# Substitutions in a minibinder against L-2-amino-thiazoline-4-carboxylic acid hydrolase

The target is L-2-amino-thiazoline-4-carboxylic acid hydrolase from Candidatus Helarchaeota archaeon.

Target sequence: MSELGIKEKADKDKYNAAIDSLTNENVFIMKYLYENFSIEEVENYCEWDVNLSVERRIGPIKNALIQMIQKLAKKALLNTFIKTLIDEGQFLIPLKCYQSTDITDDYGKIVIDKCPAKKKFNKAAKKLGCKDYPWAWEGLGYCKYWCSPLFKKFLNYIKVPLEMEYTNKGCIITAVFK

Starting binder sequence: SEQAARIRPFRQLLDRVRDYVRDRKDDNDNRDEIEELRRRIERLLDKAEKSDDPDAYLEQAIEAFLEILRLLLQ

Here is the predicted structure of the unmutated complex.
């Protein structure tokens, strides 16, 4: 490759390009569904995709294990689930974006700022002429259709309600065991 | 015994984890670590069954189960 004048890109640059490509694909799909069908089809697709993503991670057997652990250590699961979400989400939301994390046995509050997922989605939507489409949701479309539903469905396995407060550049995630 | 009855749900969970790990064909990334945690739990439960103070062993078993779950959710 050096013989062609092509240099190996840094892993960070390859990674950023991959995330940009994935974000563009999400917008392409939502644009296509909206323009050729309806907002309802956009919503159905996003819900289906989020459900599939969570079910692939937590199948029926893992759910049975979770339920048995919950009988033995109910509140400890919140810490594990939140840490899993943060750890597995690093490909899109780097740890440096987490302004605060307050996680106890029965309470979780996470403050995210400068969210690259929201920013990259909005940039792609603007570039593709979709910034005013209802699913762009005034710059919060990624939060409404992808991030929030995924987090909520993941925590639903341990029956913990999750509240999302959207801020200009990020969000506040609150989870409380009743 | 009452101690054996208290430990039985932990052993049942351990068996379910063993069956799950055995039945998976294509996930070796965490298999060795999960297997080590499984064996650690078995030893902790054996100690709990023989101990006058099983609570500390059972708490350590719970922590190890939670680590197994974290690895399975990756």
């Amino acid at each position: 490759m050096s013989e062609l004048g092509i240099k190996e890109k840094a892993d960070k640059d390859k990674y950023n390009a991959a995330i940009d490509s994935l974000t563009n694909e999400n917008v392409f799909i939502m644009k296509y569904l909206y323009e050729n069908f309806s907002i309802e089809e956009v919503e159905n697709y996003c819900e289906w995709d989020v459900n599939l993503s969570v079910e692939r991670r937590i199948g029926p057997i893992k759910n049975a294990l979770i339920q048995m652990i919950q009988k033995l250590a109910k509140k400890a699961l919140l810490n594990t689930f939140i840490k899993t979400l943060i750890d597995e989400g690093q490909f899109l939301i780097p740890l440096k974006c987490y302004q605060s994390t307050d996680i106890t046995d029965d309470y979780g509050k996470i403050v995210i700022d400068k969210c690259p997922a929201k920013k990259k989605f909005n940039k792609a939507a603007k570039k593709l002429g979709c910034k005013d489409y209802p699913w762009a949701w005034e710059g919060l479309g990624y939060c409404k259709y992808w991030c929030s539903p995924l987090f909520k469905k993941f925590l639903n396995y341990i029956k913990v309600p999750l509240e999302m407060e959207y801020t200009n550049k990020g969000c506040i995630i609150t989870a409380v065991f009743k | 015994s009452e101690q054996a009855a208290r430990i039985r749900p932990f052993r049942q969970l351990l068996d379910r984890v063993r069956d799950y790990v055995r039945d998976r064909k294509d996930d070796n990334d965490n298999r060795d670590e999960i297997e080590e945690l499984r064996r650690r739990i078995e030893r902790l439960l054996d100690k709990a069954e023989k101990s006058d103070d099983p609570d500390a062993y059972l708490e350590q078993a719970i922590e190890a189960f939670l680590e197994i779950l974290r690895l399975l959710l990756q």

All structures and binding changes here are computed predictions, not measurements.

1. If we introduce L73D into the starting binder, should we expect it to improve? No, expect a decline. Binder L73, in helix 3, rests against target I58 and makes a backbone hydrogen bond to target R57. Aspartate trades these for a salt bridge with target K62, while binder L72 loses its backbone hydrogen bond to that lysine. The charge pair apparently cannot repay the losses. The starting binder remains the parent, the design on which the next substitutions are made.

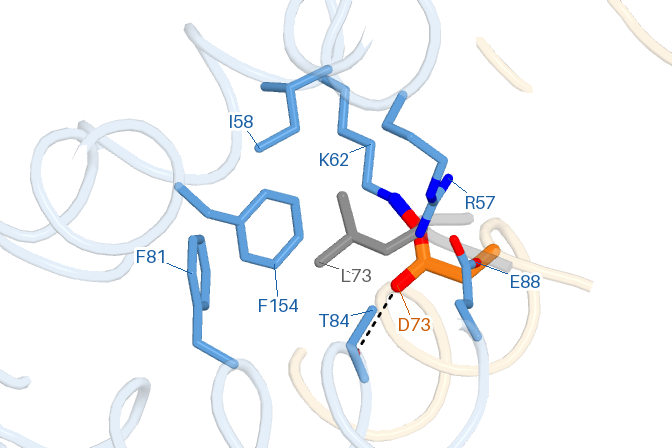
L73D near target R57, I58 and K62, with the old side chain gray, the new one orange and target residues blue. In every panel, a dashed line is a polar contact in that particular model; only those that persist from model to model count as bonds in the text.

2. Does L13F+L73M+Q74R enhance binding to the target? No, it is predicted to reduce binding. In binder helix 1, F13 keeps target M68 but exchanges target L65 and I69 for A64. Binder M73 retains the backbone hydrogen bond and moves from target I58 to F81, T84 and F154, while the terminal R74 forms a salt bridge with target D87. Binder L69 also loses target I69. Poorer packing around target L65 and I69 may outweigh the additions.

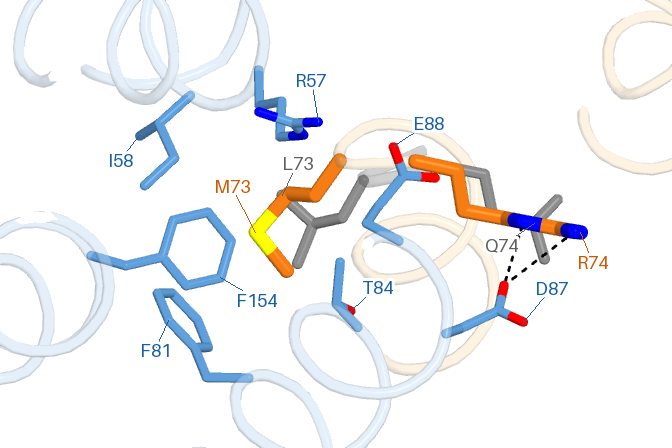
L73M and Q74R with target R57, F81, T84, D87 and F154.

3. After L13F alone, how well does this binder bind? Probably far less well than before. The parent's L13 sits against the hydrophobic target residues L65, M68 and I69, whereas the variant cannot be placed reliably on the target. A rigid aromatic ring may fit poorly here. The milder decline in design 2 suggests that its other substitutions partly offset this one.

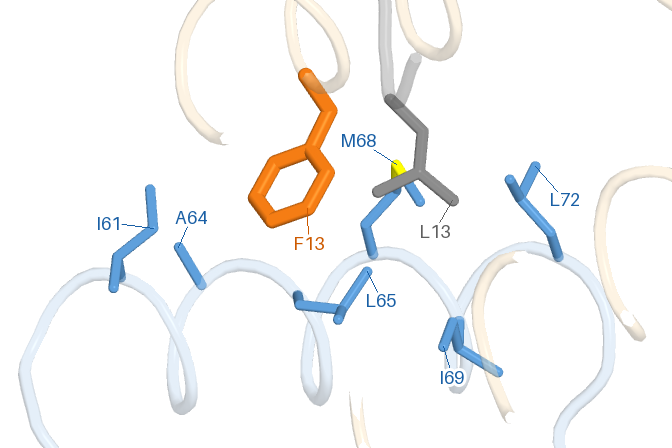
L13F with target A64, L65, M68 and I69.

4. Should L13M be considered a gain-of-binding variant? Yes, it is predicted to gain binding. Binder M13 keeps target L65 and M68, picks up A64 and gives up I69, which binder F65 in helix 3 now covers. Methionine is hydrophobic but unbranched and flexible, so it may let the helices settle together in a way that leucine and phenylalanine do not. This design becomes the parent.

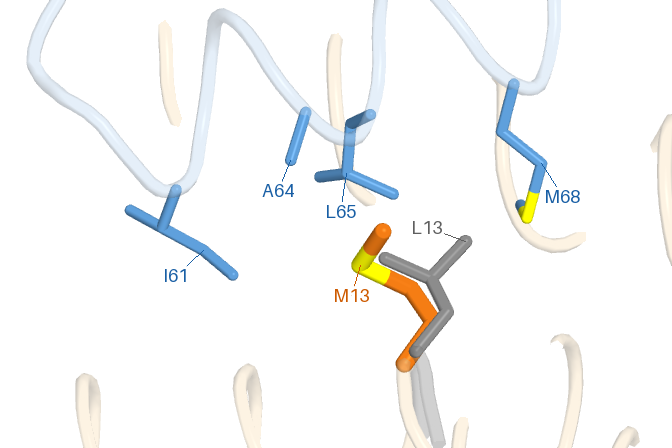
L13M with target A64, L65 and M68, the old binder laid onto the new pose.

5. If we swap in R16K+F65Y+L72V, does the binder hold onto the target any differently? Yes, its predicted hold is much weaker. Binder position 16 only grazes the target before and after, and V72 preserves the contacts with target K62. Binder Y65 keeps target L65 and M68 but loses I69, and binder R70 lets go of target T80. New packing appears on target I61, K62 and A76. Placing a tyrosine hydroxyl in a hydrophobic patch is a plausible cost, although that substitution is not tested alone.

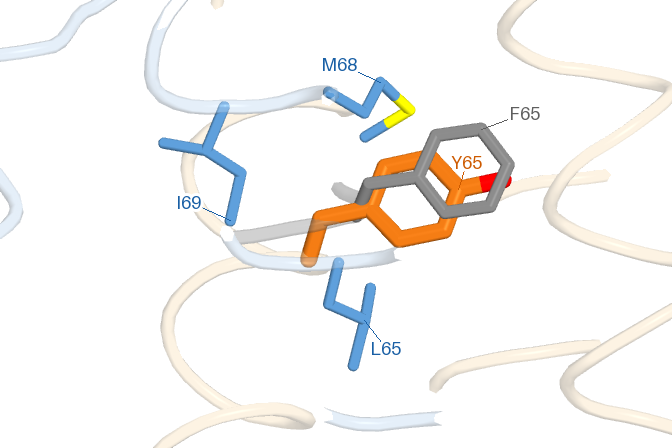
F65Y with target L65, M68 and I69.

6. Does M13N+F65G+R70Q leave the binder's affinity intact? No, predicted affinity drops sharply. In the parent, M13 and F65 together cover target A64, L65, M68 and I69, while R70 touches and hydrogen bonds to target T80. No dependable bound arrangement emerges for the variant. Asparagine is polar, and glycine removes the ring and tends to destabilize helices, so the combination probably dismantles much of the hydrophobic face.

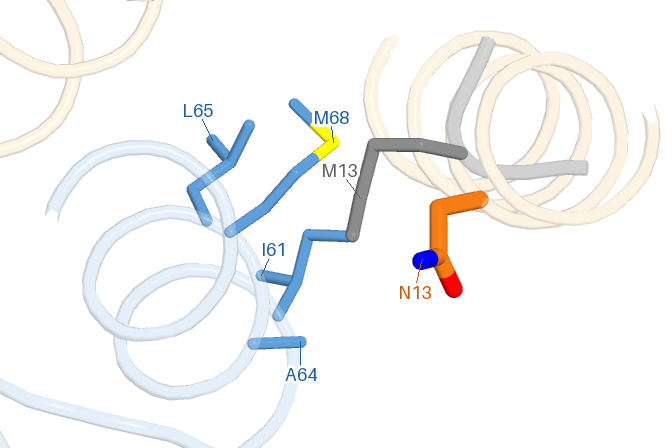
M13N with target A64, L65 and M68, the variant laid onto the parent's pose.

7. If we introduce I62L+L66I+L72M, should we expect the binder to improve? Yes, improvement is expected. All three lie in binder helix 3. L62 keeps target L72 and adds target I69, while binder I66 settles against target I69 and L77, which the parent's leucine only brushes. Binder M72 stays against target K62 without the backbone hydrogen bond. Binder L69 gains target L77, though binder F65 loses target I69. Reshaping these side chains while keeping them hydrophobic seems to improve the fit, but the credit belongs to the group. This design becomes the parent.

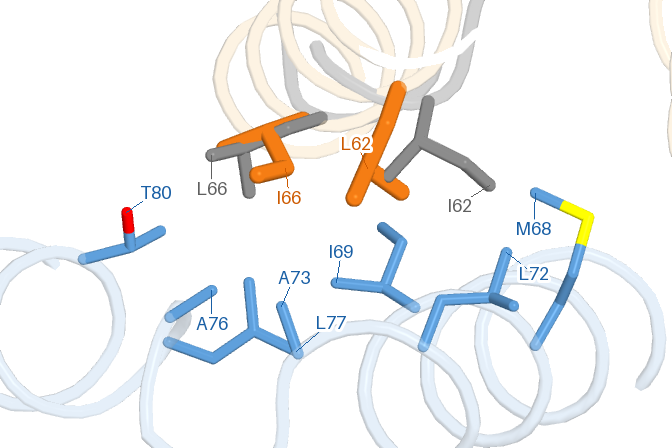
L66I and I62L with target I69, L72 and L77.

8. Does V17Y+I68F+L69N enhance binding to the target? No, it greatly reduces predicted binding. The parent's L69 is central, touching target K62, L65, I66, I69 and L77, whereas its V17 and I68 hardly reach the target. The variant's position on the target is uncertain. Polar asparagine probably suits that hydrophobic site badly, and the added rings may also crowd the helices.

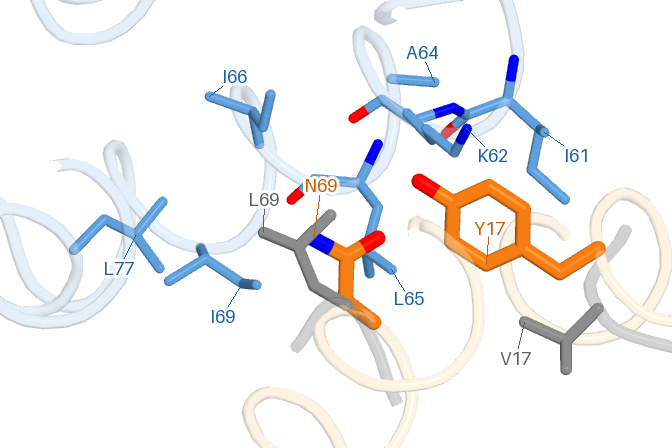
L69N and V17Y with target I61, L65, I66, I69 and L77, the variant laid onto the parent's pose.

9. After F10Y+I66V+L73V, how well does this binder bind? Probably much less well than the parent. Binder Y10 still meets target L72, and V66 keeps target I69 but trades L77 for T80. Binder V73 retains the backbone hydrogen bond to target R57 and adds target T84 and F154, while binder L62 gains target A73. These contacts do not explain so large a decline, though the shorter valines might fill their sites less well.

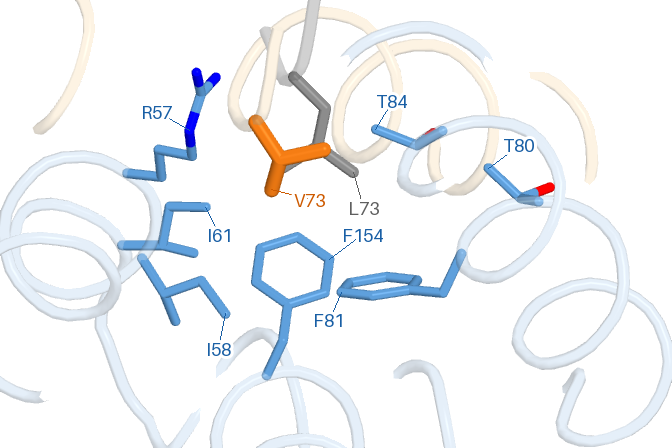
L73V with target R57, T84 and F154.

10. Should P9E+K47E+R70D be considered a gain-of-binding variant? No, the predicted effect is neutral. Binder P9 in helix 1 only skims target M68, whereas E9 lies against it and forms a salt bridge with target K71. Binder R6, F10 and F65 gain target L72, M68 and I69, respectively. However, binder D70 largely withdraws from target T80, and binder L69 loses target K62. Position 47, in binder helix 2, has no lasting target contact. Gains and losses may cancel or may all be small, and the parent is kept.

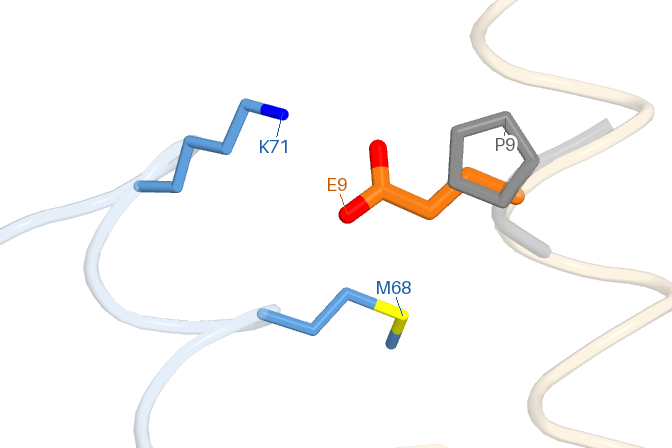
P9E with target M68 and K71.

11. If we swap in M72K, does the binder hold onto the target any differently? Yes, it is expected to lose much of its hold. Binder K72 still lies against target K62 and even restores the backbone hydrogen bond, while binder L73 gains target I58. The contacts alone therefore do not account for the result. A likely reason is repulsion between the neighboring lysines, which the uncharged leucine, valine and methionine avoid.

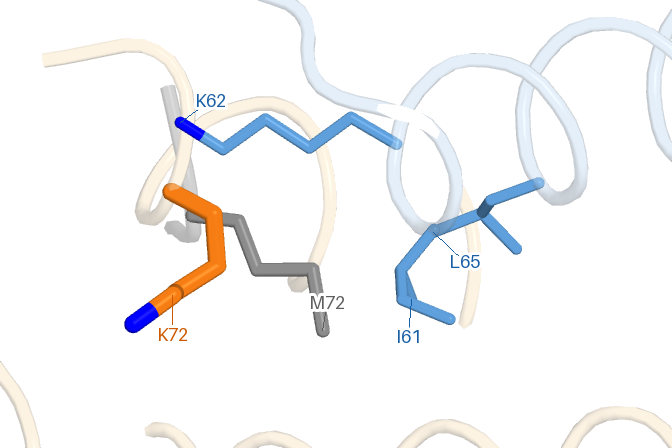
M72K with target I61, K62 and L65.

12. Does I66V+L69R+R70K leave the binder's affinity intact? No, computed affinity falls steeply. The parent's I66 and L69 share target I69 and L77, and its R70 leans on target T80. The variant yields no trustworthy complex to compare. Burying a long, charged arginine at binder position 69 is the likeliest problem, in line with design 8, though neither design isolates that position.

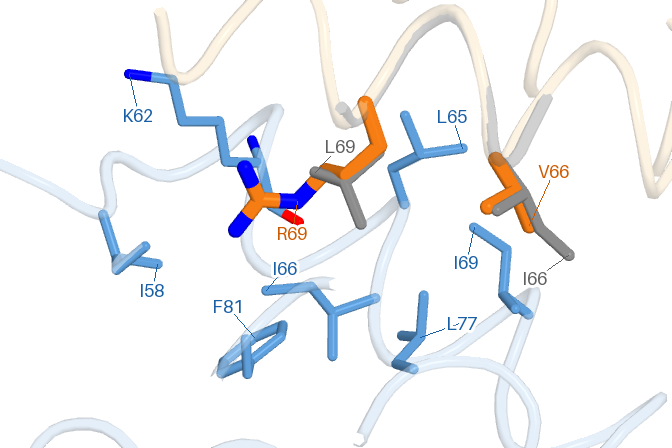
L69R and I66V with target K62, L65, I66, I69 and L77, the variant laid onto the parent's pose.

13. If we introduce P9E+N28Y+R70A, should we expect the binder to improve? Yes, expect an improvement. Binder E9 again engages target M68 and K71, and the packing changes at binder R6, F10, F65 and L69 repeat those of design 10. Binder A70 scarcely reaches target T80. In a binder loop, Y28 hydrogen bonds to target K62, where asparagine has no steady contact. Since design 10 also contains P9E, the difference may come from that bond, or from avoiding the acidic residues at binder positions 47 and 70. This design becomes the parent.

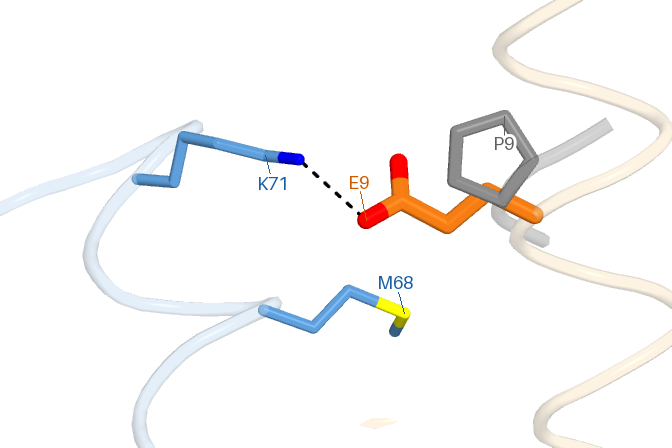
P9E beside target M68 and K71.

14. Does E9Q enhance binding to the target? No, predicted binding is essentially unaltered. Glutamine is about the size of glutamate but uncharged, and it keeps the packing against target M68 while losing the salt bridge with target K71. That bridge therefore seems to contribute little, as is common for exposed charge pairs. The parent keeps E9.

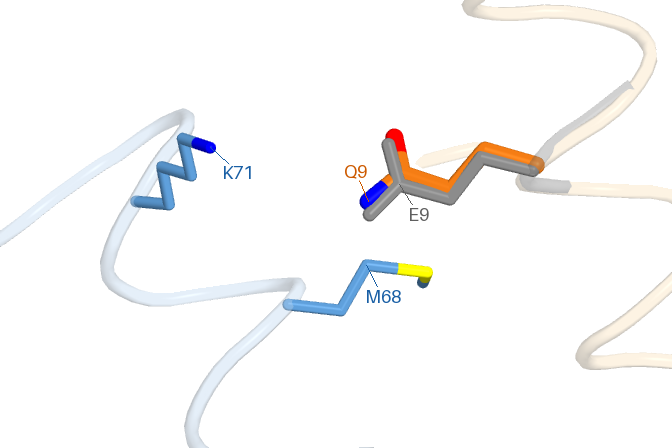
E9Q with target M68 and K71.

15. After M13I+F65L+L73T, how well does this binder bind? Probably far less well than before. Binder I13 keeps methionine's partners, but binder L65 loses target M68, and T73 loses the backbone hydrogen bond to target R57. Binder Y28 and M72 both release target K62. Binder R16, V17 and L69 gain target I61, L65 and K62, respectively. Such scattered changes suggest that the binder shifts into a poorer fit, with no single substitution clearly responsible.

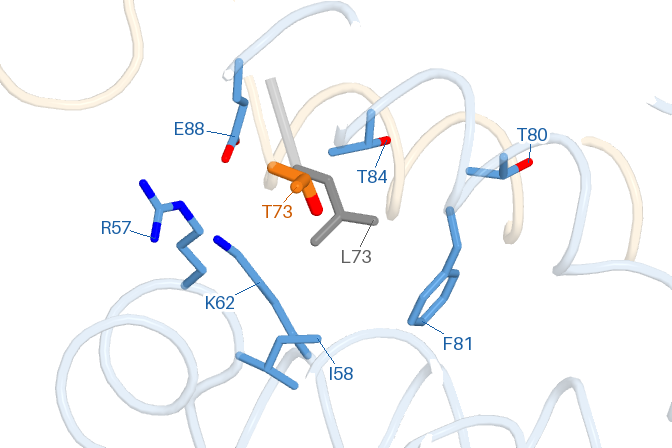
L73T with target R57, K62, T84 and E88.

16. Should R16Q+K50R+E59K be considered a gain-of-binding variant? No, binding is predicted to stay about the same. Binder position 16 only brushes target I61 and A64 with either side chain, and binder positions 50 and 59 make no persistent target contact. These sites are probably too peripheral for the changes to matter, and the parent is kept.

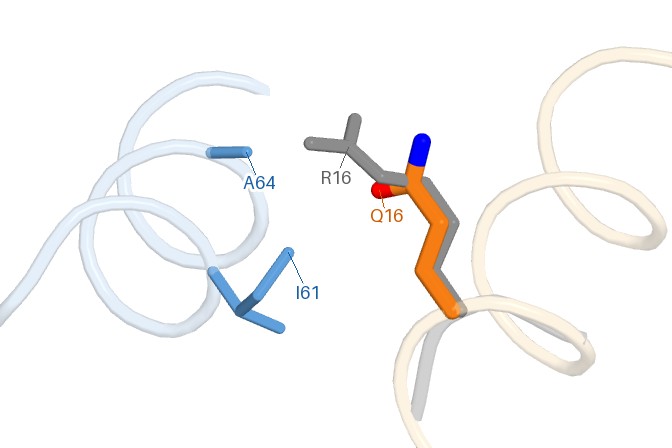
R16Q with target I61 and A64.

The best binder overall is design 13, which carries P9E+L13M+N28Y+I62L+L66I+R70A+L72M relative to the start. Its interface is modelled with confidence, and it is predicted to bind far better than the starting binder.

Final binder sequence: SEQAARIREFRQMLDRVRDYVRDRKDDYDNRDEIEELRRRIERLLDKAEKSDDPDAYLEQALEAFIEILALMLQ

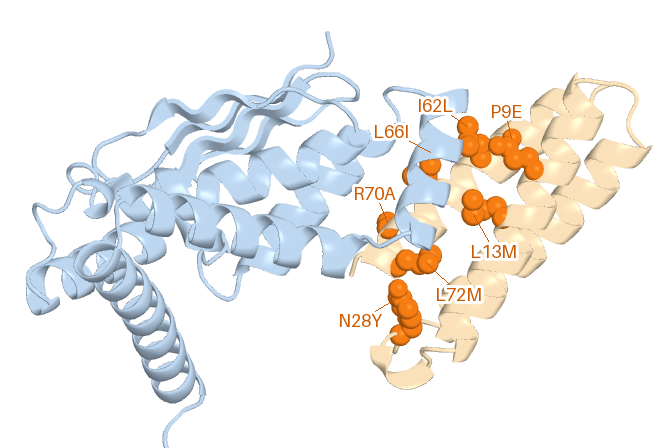
The whole final complex, with the target pale blue, the binder pale orange and side chains that differ from the start as orange spheres.

The predictions favor a closely fitted hydrophobic face over target L65, M68, I69, L72 and L77. On binder helix 1, that means F10 and a flexible methionine at 13. On helix 3, it means L62, F65, I66 and L69, although the evidence for these, as for F10, comes from combined substitutions. Toward the binder's end, the predictions favor an uncharged residue such as M72 beside target K62, and leucine at 73, whose backbone bonds to target R57. At the edges, binder Y28 and A70 are favored as part of a group, and glutamate or glutamine serves at 9.

The clearest things to avoid in the binder are phenylalanine at 13, lysine at 72 and aspartate at 73, each of which lowers predicted binding on its own. Combinations that put a polar or charged residue at 69, replace F65, or shorten 66 or 73 also fare badly. New salt bridges bring no clear predicted benefit, so they are a poor trade for hydrophobic packing.